# Reading a nanobody interface on a helical target, one substitution at a time

## The starting design and how it sits

The target is the DUF1311 domain-containing protein from Caulobacter sp. 602-2, and the binder is a nanobody. Everything here, structures and outcomes alike, is computed by a structure prediction model; nothing has been measured at the bench.

Target sequence: MRLVRVAGLFLALFAFSYAEFASAQAVPRAEASSRPEGRCDQASSQAKTFSCYFELAATSRAEVQRAFDRSLESAMALDREFNAHPRAQGAPSASLVNRLKLSQTAWLQYSDAQCGLEGETSFGGSGTDILDAACRYRMNSNRLKELEAARQRLER

Starting nanobody sequence: QVQLQESGGGLVQAGGSLRLSCAASGTIFRIDATGWYRQAPGKEREFVAAIASRGNTYYADSVKGRFTISRDNAKNTVYLQMNSLKPEDTAVYYCAVMLYLSDDNIEGIYWGQGTQVTVSS

Residues are numbered sequentially along each chain, so the nanobody numbers may differ from those of standard antibody schemes.

The modelled site is almost entirely helical. It offers a greasy patch around F50, F54, A57 and A58, an acidic group made of D112, E120, D129 and D132, and a more polar edge with R61 and Q65. The nanobody covers it with all three loops and part of its framework. In CDR1, R30 forms a salt bridge with target D112 but also lies near R136, a like charge, while A33 rests on F54. From the framework, Y37 hydrogen-bonds to E55 and F47 covers A47 and S51.

In CDR2, A50 sits on F50 and A52 against D129. R54 forms salt bridges with E120, D129 and D132, N56 hydrogen-bonds to D129, and Y58 lies over A47, F50 and D129 while also hydrogen-bonding to D129. In CDR3, M98 touches F54, I109 touches A58, and E107 pairs with R61.

As you read each step, try to guess the outcome from the old residue's surroundings before going on.

## CDR2 across F50 and D129

The first step is A52W. In the working design, which at this point is the starting design, A52 is a small side chain lying against target D129. A52W is likely, relative to the working design, detrimental to binding the target, so A52 stays. The model finds no placement for W52 that it trusts, which means no new contacts can be read. A plausible reason is size: the large indole may not fit where a methyl group did.

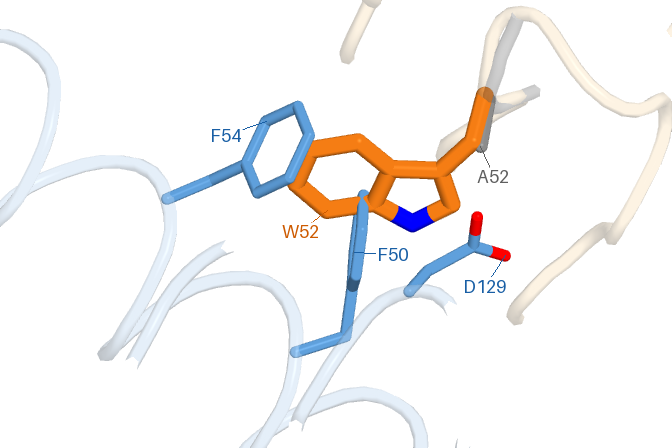
Close-up of A52W near target residues F50, F54 and D129, with the old side chain in gray, the new one in orange and the target in blue. These views use one predicted model apiece and draw its polar contacts as dashes; a bond that most other predictions lack is treated as absent in the text.

The next step pairs two substitutions, Y58Q in CDR2 and G108S in CDR3. Y58 touches A47, F50 and D129 and hydrogen-bonds to D129; G108 has no steady contact with the target. Flagging Y58Q with G108S: probably much looser than the working design, which is kept. Again the predicted pose is too uncertain to interpret. Glutamine is polar but lacks the aromatic ring that covers F50, which may matter here, though the pair doesn't show which change does the harm.

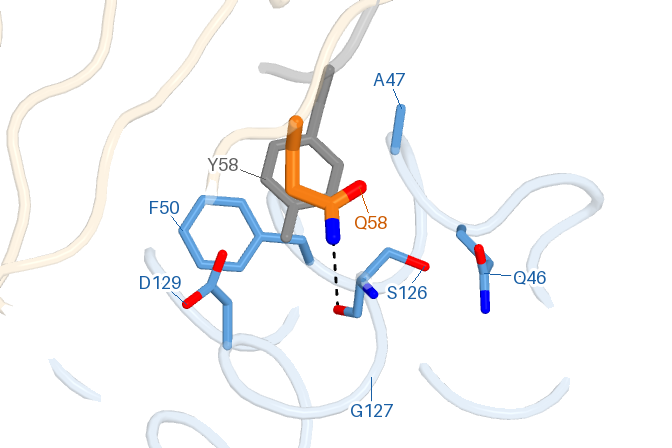
Close-up of Y58Q with target residues Q46, A47, F50, S126, G127 and D129.

## The far side of CDR3, near Q65 and A58

The third step is N105D. N105 sits at the rim of the interface, only grazing target Q65. The N105D variant is predicted to bind more strongly than the working design, by a plain margin, and D105 is carried forward. The new side chain still only grazes Q65. The one listed gain is elsewhere, where the binder's Y100 now rests against S111. These contacts don't really explain the improvement.

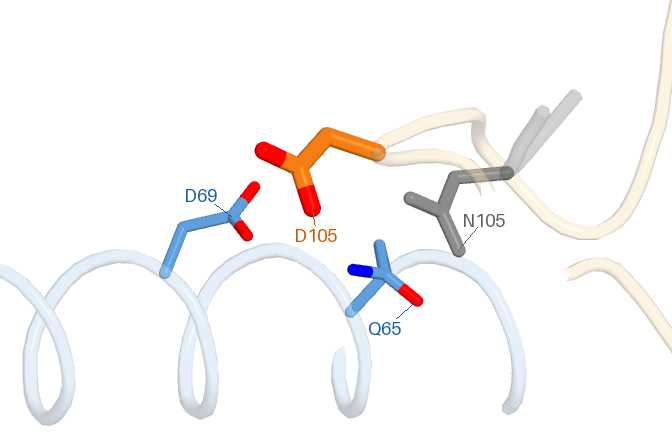
Close-up of N105D with target residues Q65 and D69.

Next comes I109R. I109 is a greasy side chain lying on target A58. I109R is likely, relative to the working design, neutral for binding the target, and I109 stays. R109 itself has no steady contact, and the whole pose shifts. Y37 now hydrogen-bonds to the backbone of S51, R45 forms a salt bridge with E55, and R54 adds a hydrogen bond to the backbone of G116. In exchange, Y100 gives up S111 and D112, and R30 moves away from the like charge of R136. Perhaps these polar gains offset the lost packing.

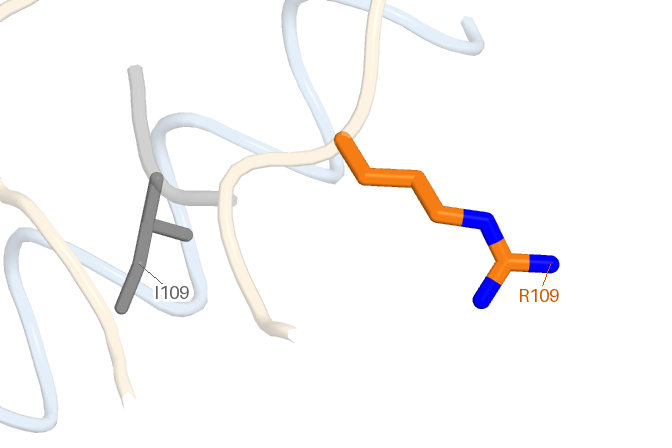
Close-up of I109R, where no target residue is close enough to be drawn.

The following step introduces two lysines, A52K and I109K. A52 still lies against D129, and I109 on A58. Flagging A52K with I109K: probably far looser than the working design, which remains unchanged. No trustworthy pose emerges, so neither lysine's contacts can be described. A positive charge near D129 might look attractive on paper, but any such attraction doesn't rescue the pair. The long chain at 52 may be too bulky for its place, though the two changes can't be separated.

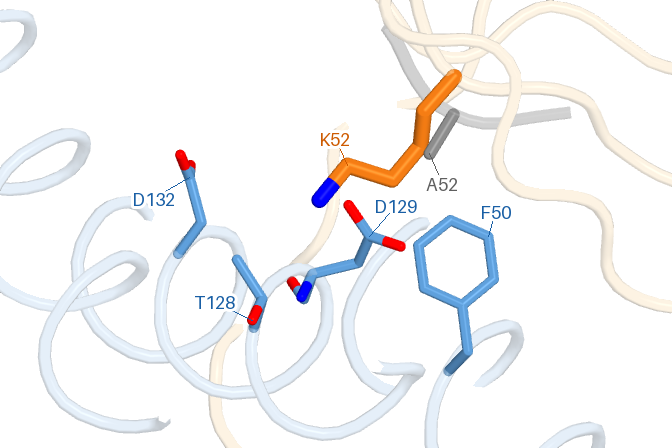
Close-up of A52K with target residues F50, T128, D129 and D132.

## The middle of CDR3, over F54 and R136

This step is Y100F, which removes a single hydroxyl group. Y100 hydrogen-bonds to target S111 and also touches S111, D112 and R136. The Y100F variant is predicted to bind much more strongly than the working design, and F100 is carried forward. The pose shifts, and the ring now lies on F54, A57 and A58 while keeping R136. F47 gains A47 and F50, and A52 exchanges D129 for F54. The likely reason is that a purely greasy ring suits this greasy patch better than one carrying a polar group.

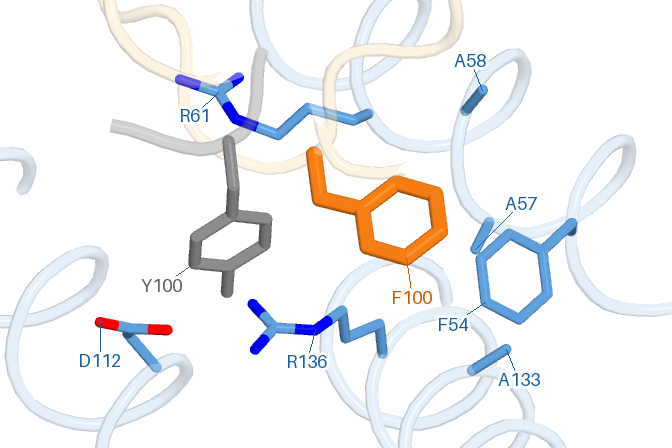
Close-up of Y100F with target residues F54, A57, A58, R61, D112, A133 and R136.

Over the same phenylalanine, but from CDR1, comes A33M. A33 is a small residue resting on F54. A33M is likely, relative to the working design, strongly detrimental to binding the target, and A33 stays. M33 actually touches more, reaching both F50 and F54, but the pose shifts around it. Y37 loses its hydrogen bond to E55, F47 loses F50, and A52 goes back from F54 to D129, while I106 picks up L108. The inference is crowding: the longer side chain gains its own contacts at its neighbors' expense.

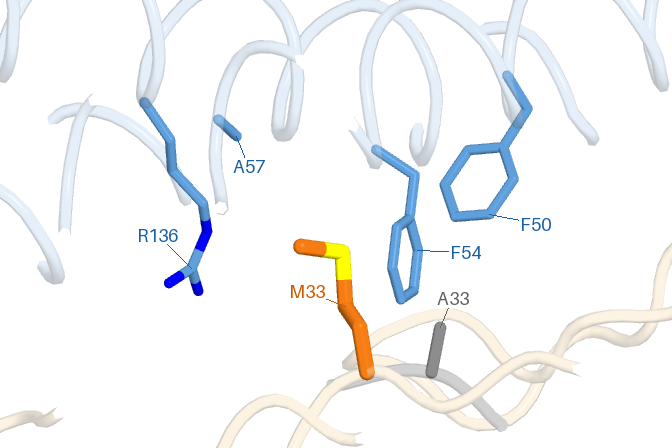
Close-up of A33M with target residues F50, F54, A57 and R136.

The next step pairs L101F with G108I. L101 touches target D112, and G108 only grazes A58 and A62. Flagging L101F with G108I: probably far looser than the working design, which is kept. Both new side chains find partners, F101 on L108, Q109 and D112, and I108 on R61 and A62. Y58 also gains a hydrogen bond to the backbone of S126, and the backbone of F100 one to R61. Yet F47 loses A47, and A52 loses F50 and F54. The added bulk may disturb the packing nearby, but which substitution is responsible remains open.

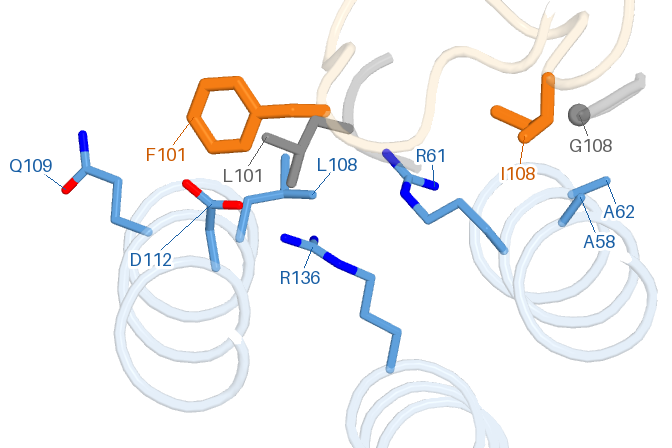
Close-up of L101F and G108I with target residues A58, R61, A62, L108, Q109, D112 and R136.

## R54 and the acidic group

The step here is R54F. R54 forms salt bridges with E120, D129 and D132 and lies against T128 and D132. The R54F variant is predicted to bind much more weakly than the working design, so R54 stays. F54 of the binder still touches T128, D129 and D132, but a neutral ring can't replace a positive charge among three acids, which is the likely reason. The pose also shifts, with F47 losing A47 and F50, and A52 trading F54 of the target for D129.

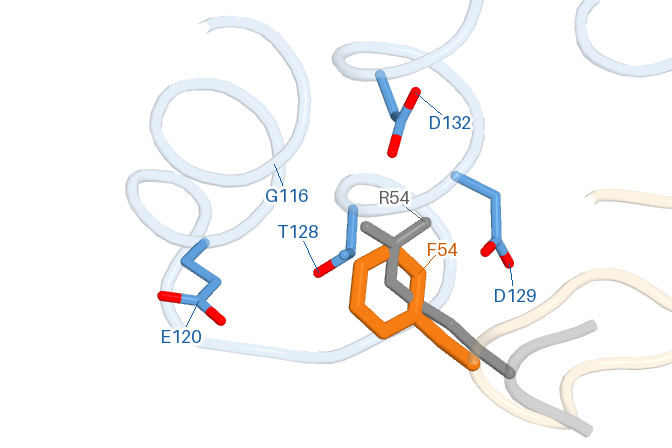
Close-up of R54F with target residues G116, E120, T128, D129 and D132.

## CDR3 between L108 and Q65

Next is D103E, which lengthens an acidic side chain by one carbon. D103 meets the target through its backbone, which hydrogen-bonds to Q65. D103E is likely, relative to the working design, neutral for binding the target, and D103 stays. The backbone bond survives, and E103 adds a contact with L108. With a shift in pose, R54 loses its salt bridge with E120. Keeping both the charge and the backbone bond fits the lack of change.

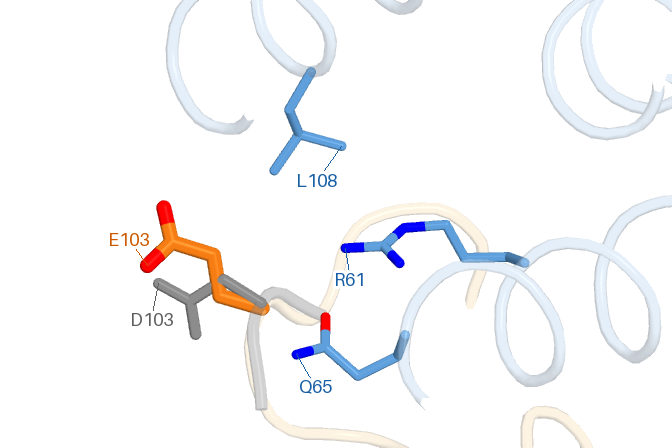
Close-up of D103E with target residues R61, Q65 and L108.

The next step joins F100D and G108M. F100 covers F54, A57, A58 and R136, while G108 only grazes A58 and A62. Flagging F100D with G108M: probably far looser than the working design, which stands. D100 has no steady contact, and M108 lands on Q65. The pose shifts: Y37 swaps its hydrogen bond to E55 for packing against F54, F47 loses A47 and F50, and A52 gains D129. A charged side chain is a poor substitute for a greasy ring on this patch, a likely factor, though G108M may contribute too.

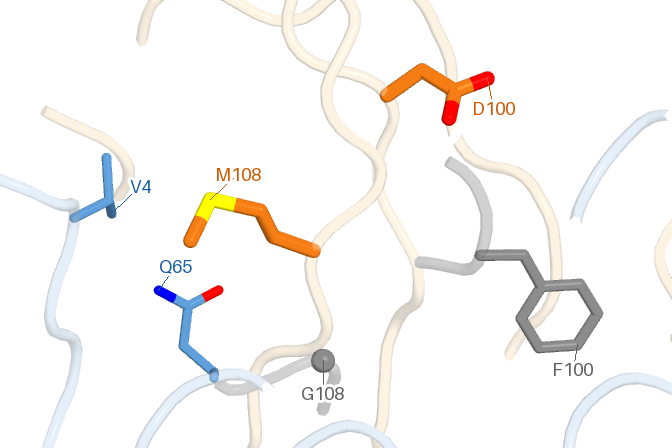
Close-up of F100D and G108M with target residues V4 and Q65.

## Small changes in CDR2 and along CDR3

This step pairs A52T with L99T. A52 now sits on F50 and F54, and L99 only grazes A58. The variant with A52T and L99T is expected to bind about as well as the working design, and neither substitution is carried forward. T52 keeps both phenylalanines and adds D129, both by packing and by a hydrogen bond; T99 grazes A58 as before. The backbone of F100 gains a hydrogen bond to R61, while Y58 loses A47. Threonine is only modestly larger than alanine, which may be why position 52 accepts it.

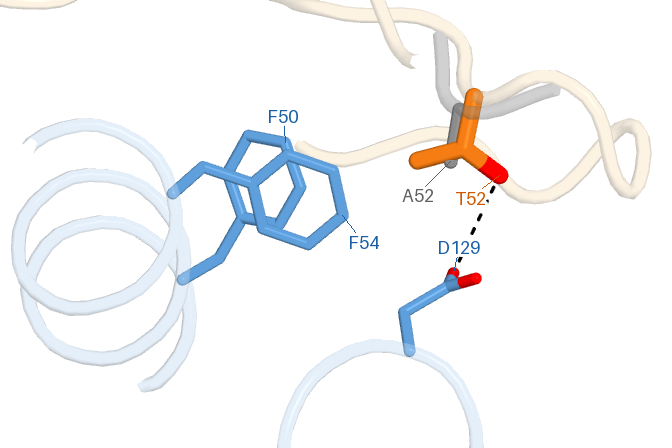
Close-up of A52T with target residues F50, F54 and D129.

Next is I106V. I106 lies on Q65 and R66, and its backbone hydrogen-bonds to R66. I106V is likely, relative to the working design, neutral for binding the target, and I106 stays. V106 keeps every one of these contacts, as might be expected of two such similar greasy side chains.

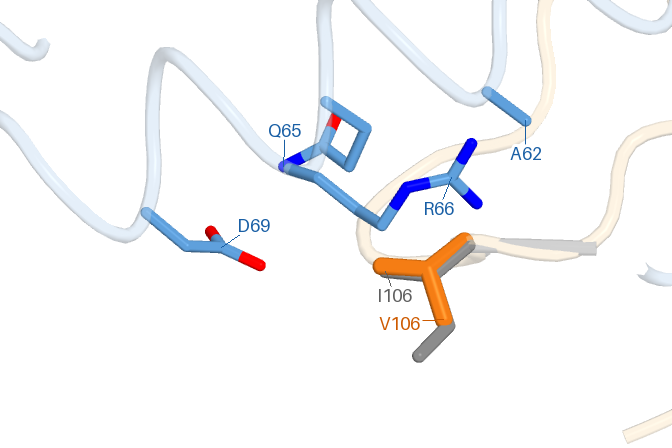
Close-up of I106V with target residues A62, Q65, R66 and D69.

Back in CDR2, the step is A50R. A50 is a small residue sitting directly on target F50. Flagging A50R: probably far looser than the working design, which keeps A50. The model settles on no reliable pose, so the fate of R50 is unknown. A long, charged side chain is likely a poor fit where a small one meets an aromatic ring.

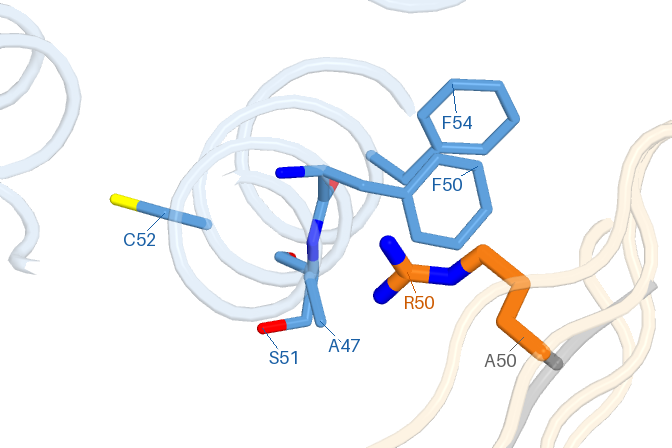
Close-up of A50R with target residues A47, F50, S51, C52 and F54.

The next step combines Y59R with I109L. Y59 only grazes A47, whereas I109 now touches E55, A58 and T59. The variant with Y59R and I109L is predicted to bind more weakly than the working design, so both original residues stay. R59 still grazes A47, but L109 keeps only A58. A52 loses F54, I106 loses Q65, and the backbone of D103 loses its bond to Q65, against one gain, a hydrogen bond from the backbone of F100 to R61. The thinner packing fits the result, without showing which substitution matters more.

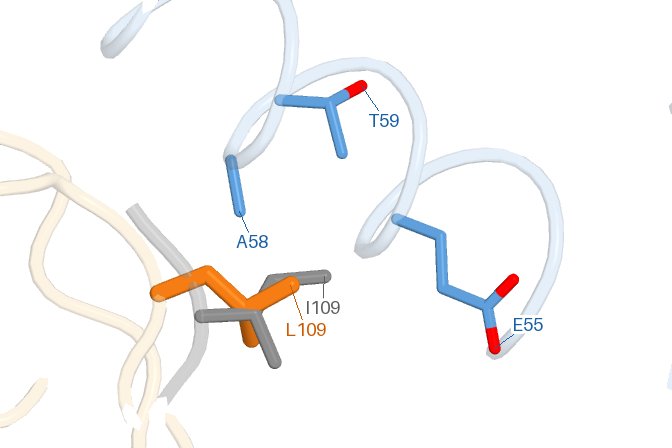
Close-up of I109L with target residues E55, A58 and T59.

## The CDR3 edge at R61 and Q65

This step joins I106N and E107P. I106 lies on Q65 and R66, with its backbone bonded to R66. E107, which paired with R61 in the starting design, now only grazes A62. The I106N and E107P pair is likely, relative to the working design, beneficial for binding the target, by a plain margin, and both are carried forward. N106 has no steady contact, while P107 lies on R61 and Q65. D105 now touches Q65, and the backbone of F100 bonds to R61 in place of that of S102. F47 loses F50, and A52 loses F54. The new contacts along this edge may outweigh those losses, but the pair can't be divided.

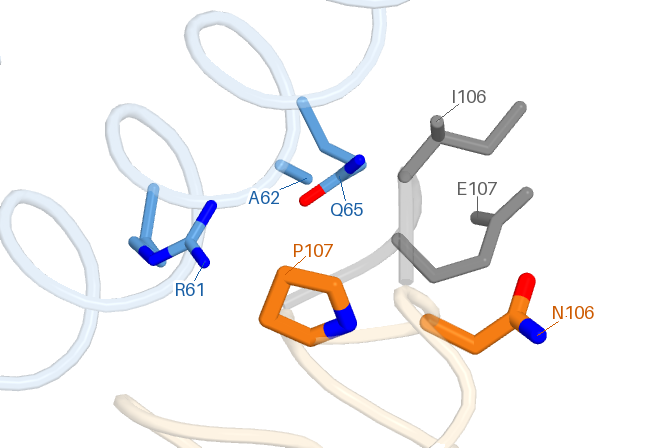
Close-up of I106N and E107P with target residues R61, A62 and Q65.

## CDR1 between D112 and F54

The step here is R30K with A33R. R30 bridges to D112 with R136 close by, and A33 rests on F54. Flagging R30K with A33R: probably looser than the working design, which stays as it is. K30 has no steady contact, so the bridge to D112 is gone, while R33 still touches F54. Y37 exchanges its packing on E55 for a hydrogen bond to S51, A52 gains D129, and M98 gains E55. L101 loses D112, and the backbone of F100 loses R61. The missing salt bridge is a likely contributor, though A33R could be another.

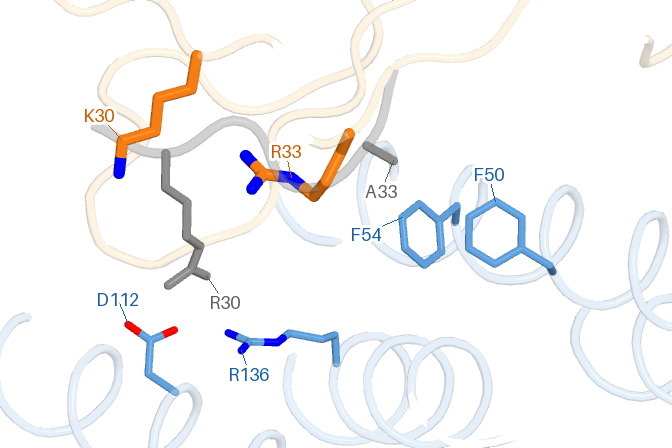
Close-up of R30K and A33R with target residues F50, F54, D112 and R136.

## The final design

The best design overall is the working design that carries N105D, Y100F, I106N and E107P, predicted to bind far better than the start.

Final nanobody sequence: QVQLQESGGGLVQAGGSLRLSCAASGTIFRIDATGWYRQAPGKEREFVAAIASRGNTYYADSVKGRFTISRDNAKNTVYLQMNSLKPEDTAVYYCAVMLFLSDDDNPGIYWGQGTQVTVSS

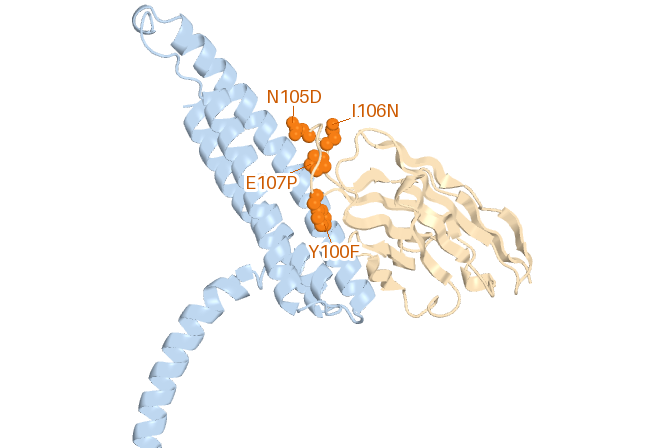
The whole final complex, with the target in pale blue, the binder in pale orange and the side chains that differ from the start as orange spheres.

## What this target wants from a binder

The predictions favor a greasy aromatic ring at position 100, over F54, A57 and A58. Phenylalanine does much better than tyrosine there, and aspartate appears only in a losing pair. They also favor small residues at 33, 50 and 52, facing F50 and F54. At 33 and 50, methionine and arginine respectively look harmful on their own. At 52, threonine is tolerated alongside L99T, but tryptophan is not, and lysine fails in a pair.

Opposite the acidic group, position 54 needs a positive charge, since aromatic packing alone doesn't replace it. R30 probably helps through D112, and Y58 through F50 and D129, but both were changed only in pairs. At the Q65 edge, aspartate at 105 is favored, and asparagine at 106 with proline at 107 is favored as a pair. Position 109 is more forgiving, as arginine alone is neutral there.

What to avoid, then, is bulk at 33, 50 and 52, and the loss of charge at 54. Replacing G108 also deserves caution: every variant that does so is predicted to be far worse, but always with a second substitution present. More contacts don't guarantee a better design either, as A33M suggests; what a new side chain displaces counts as well.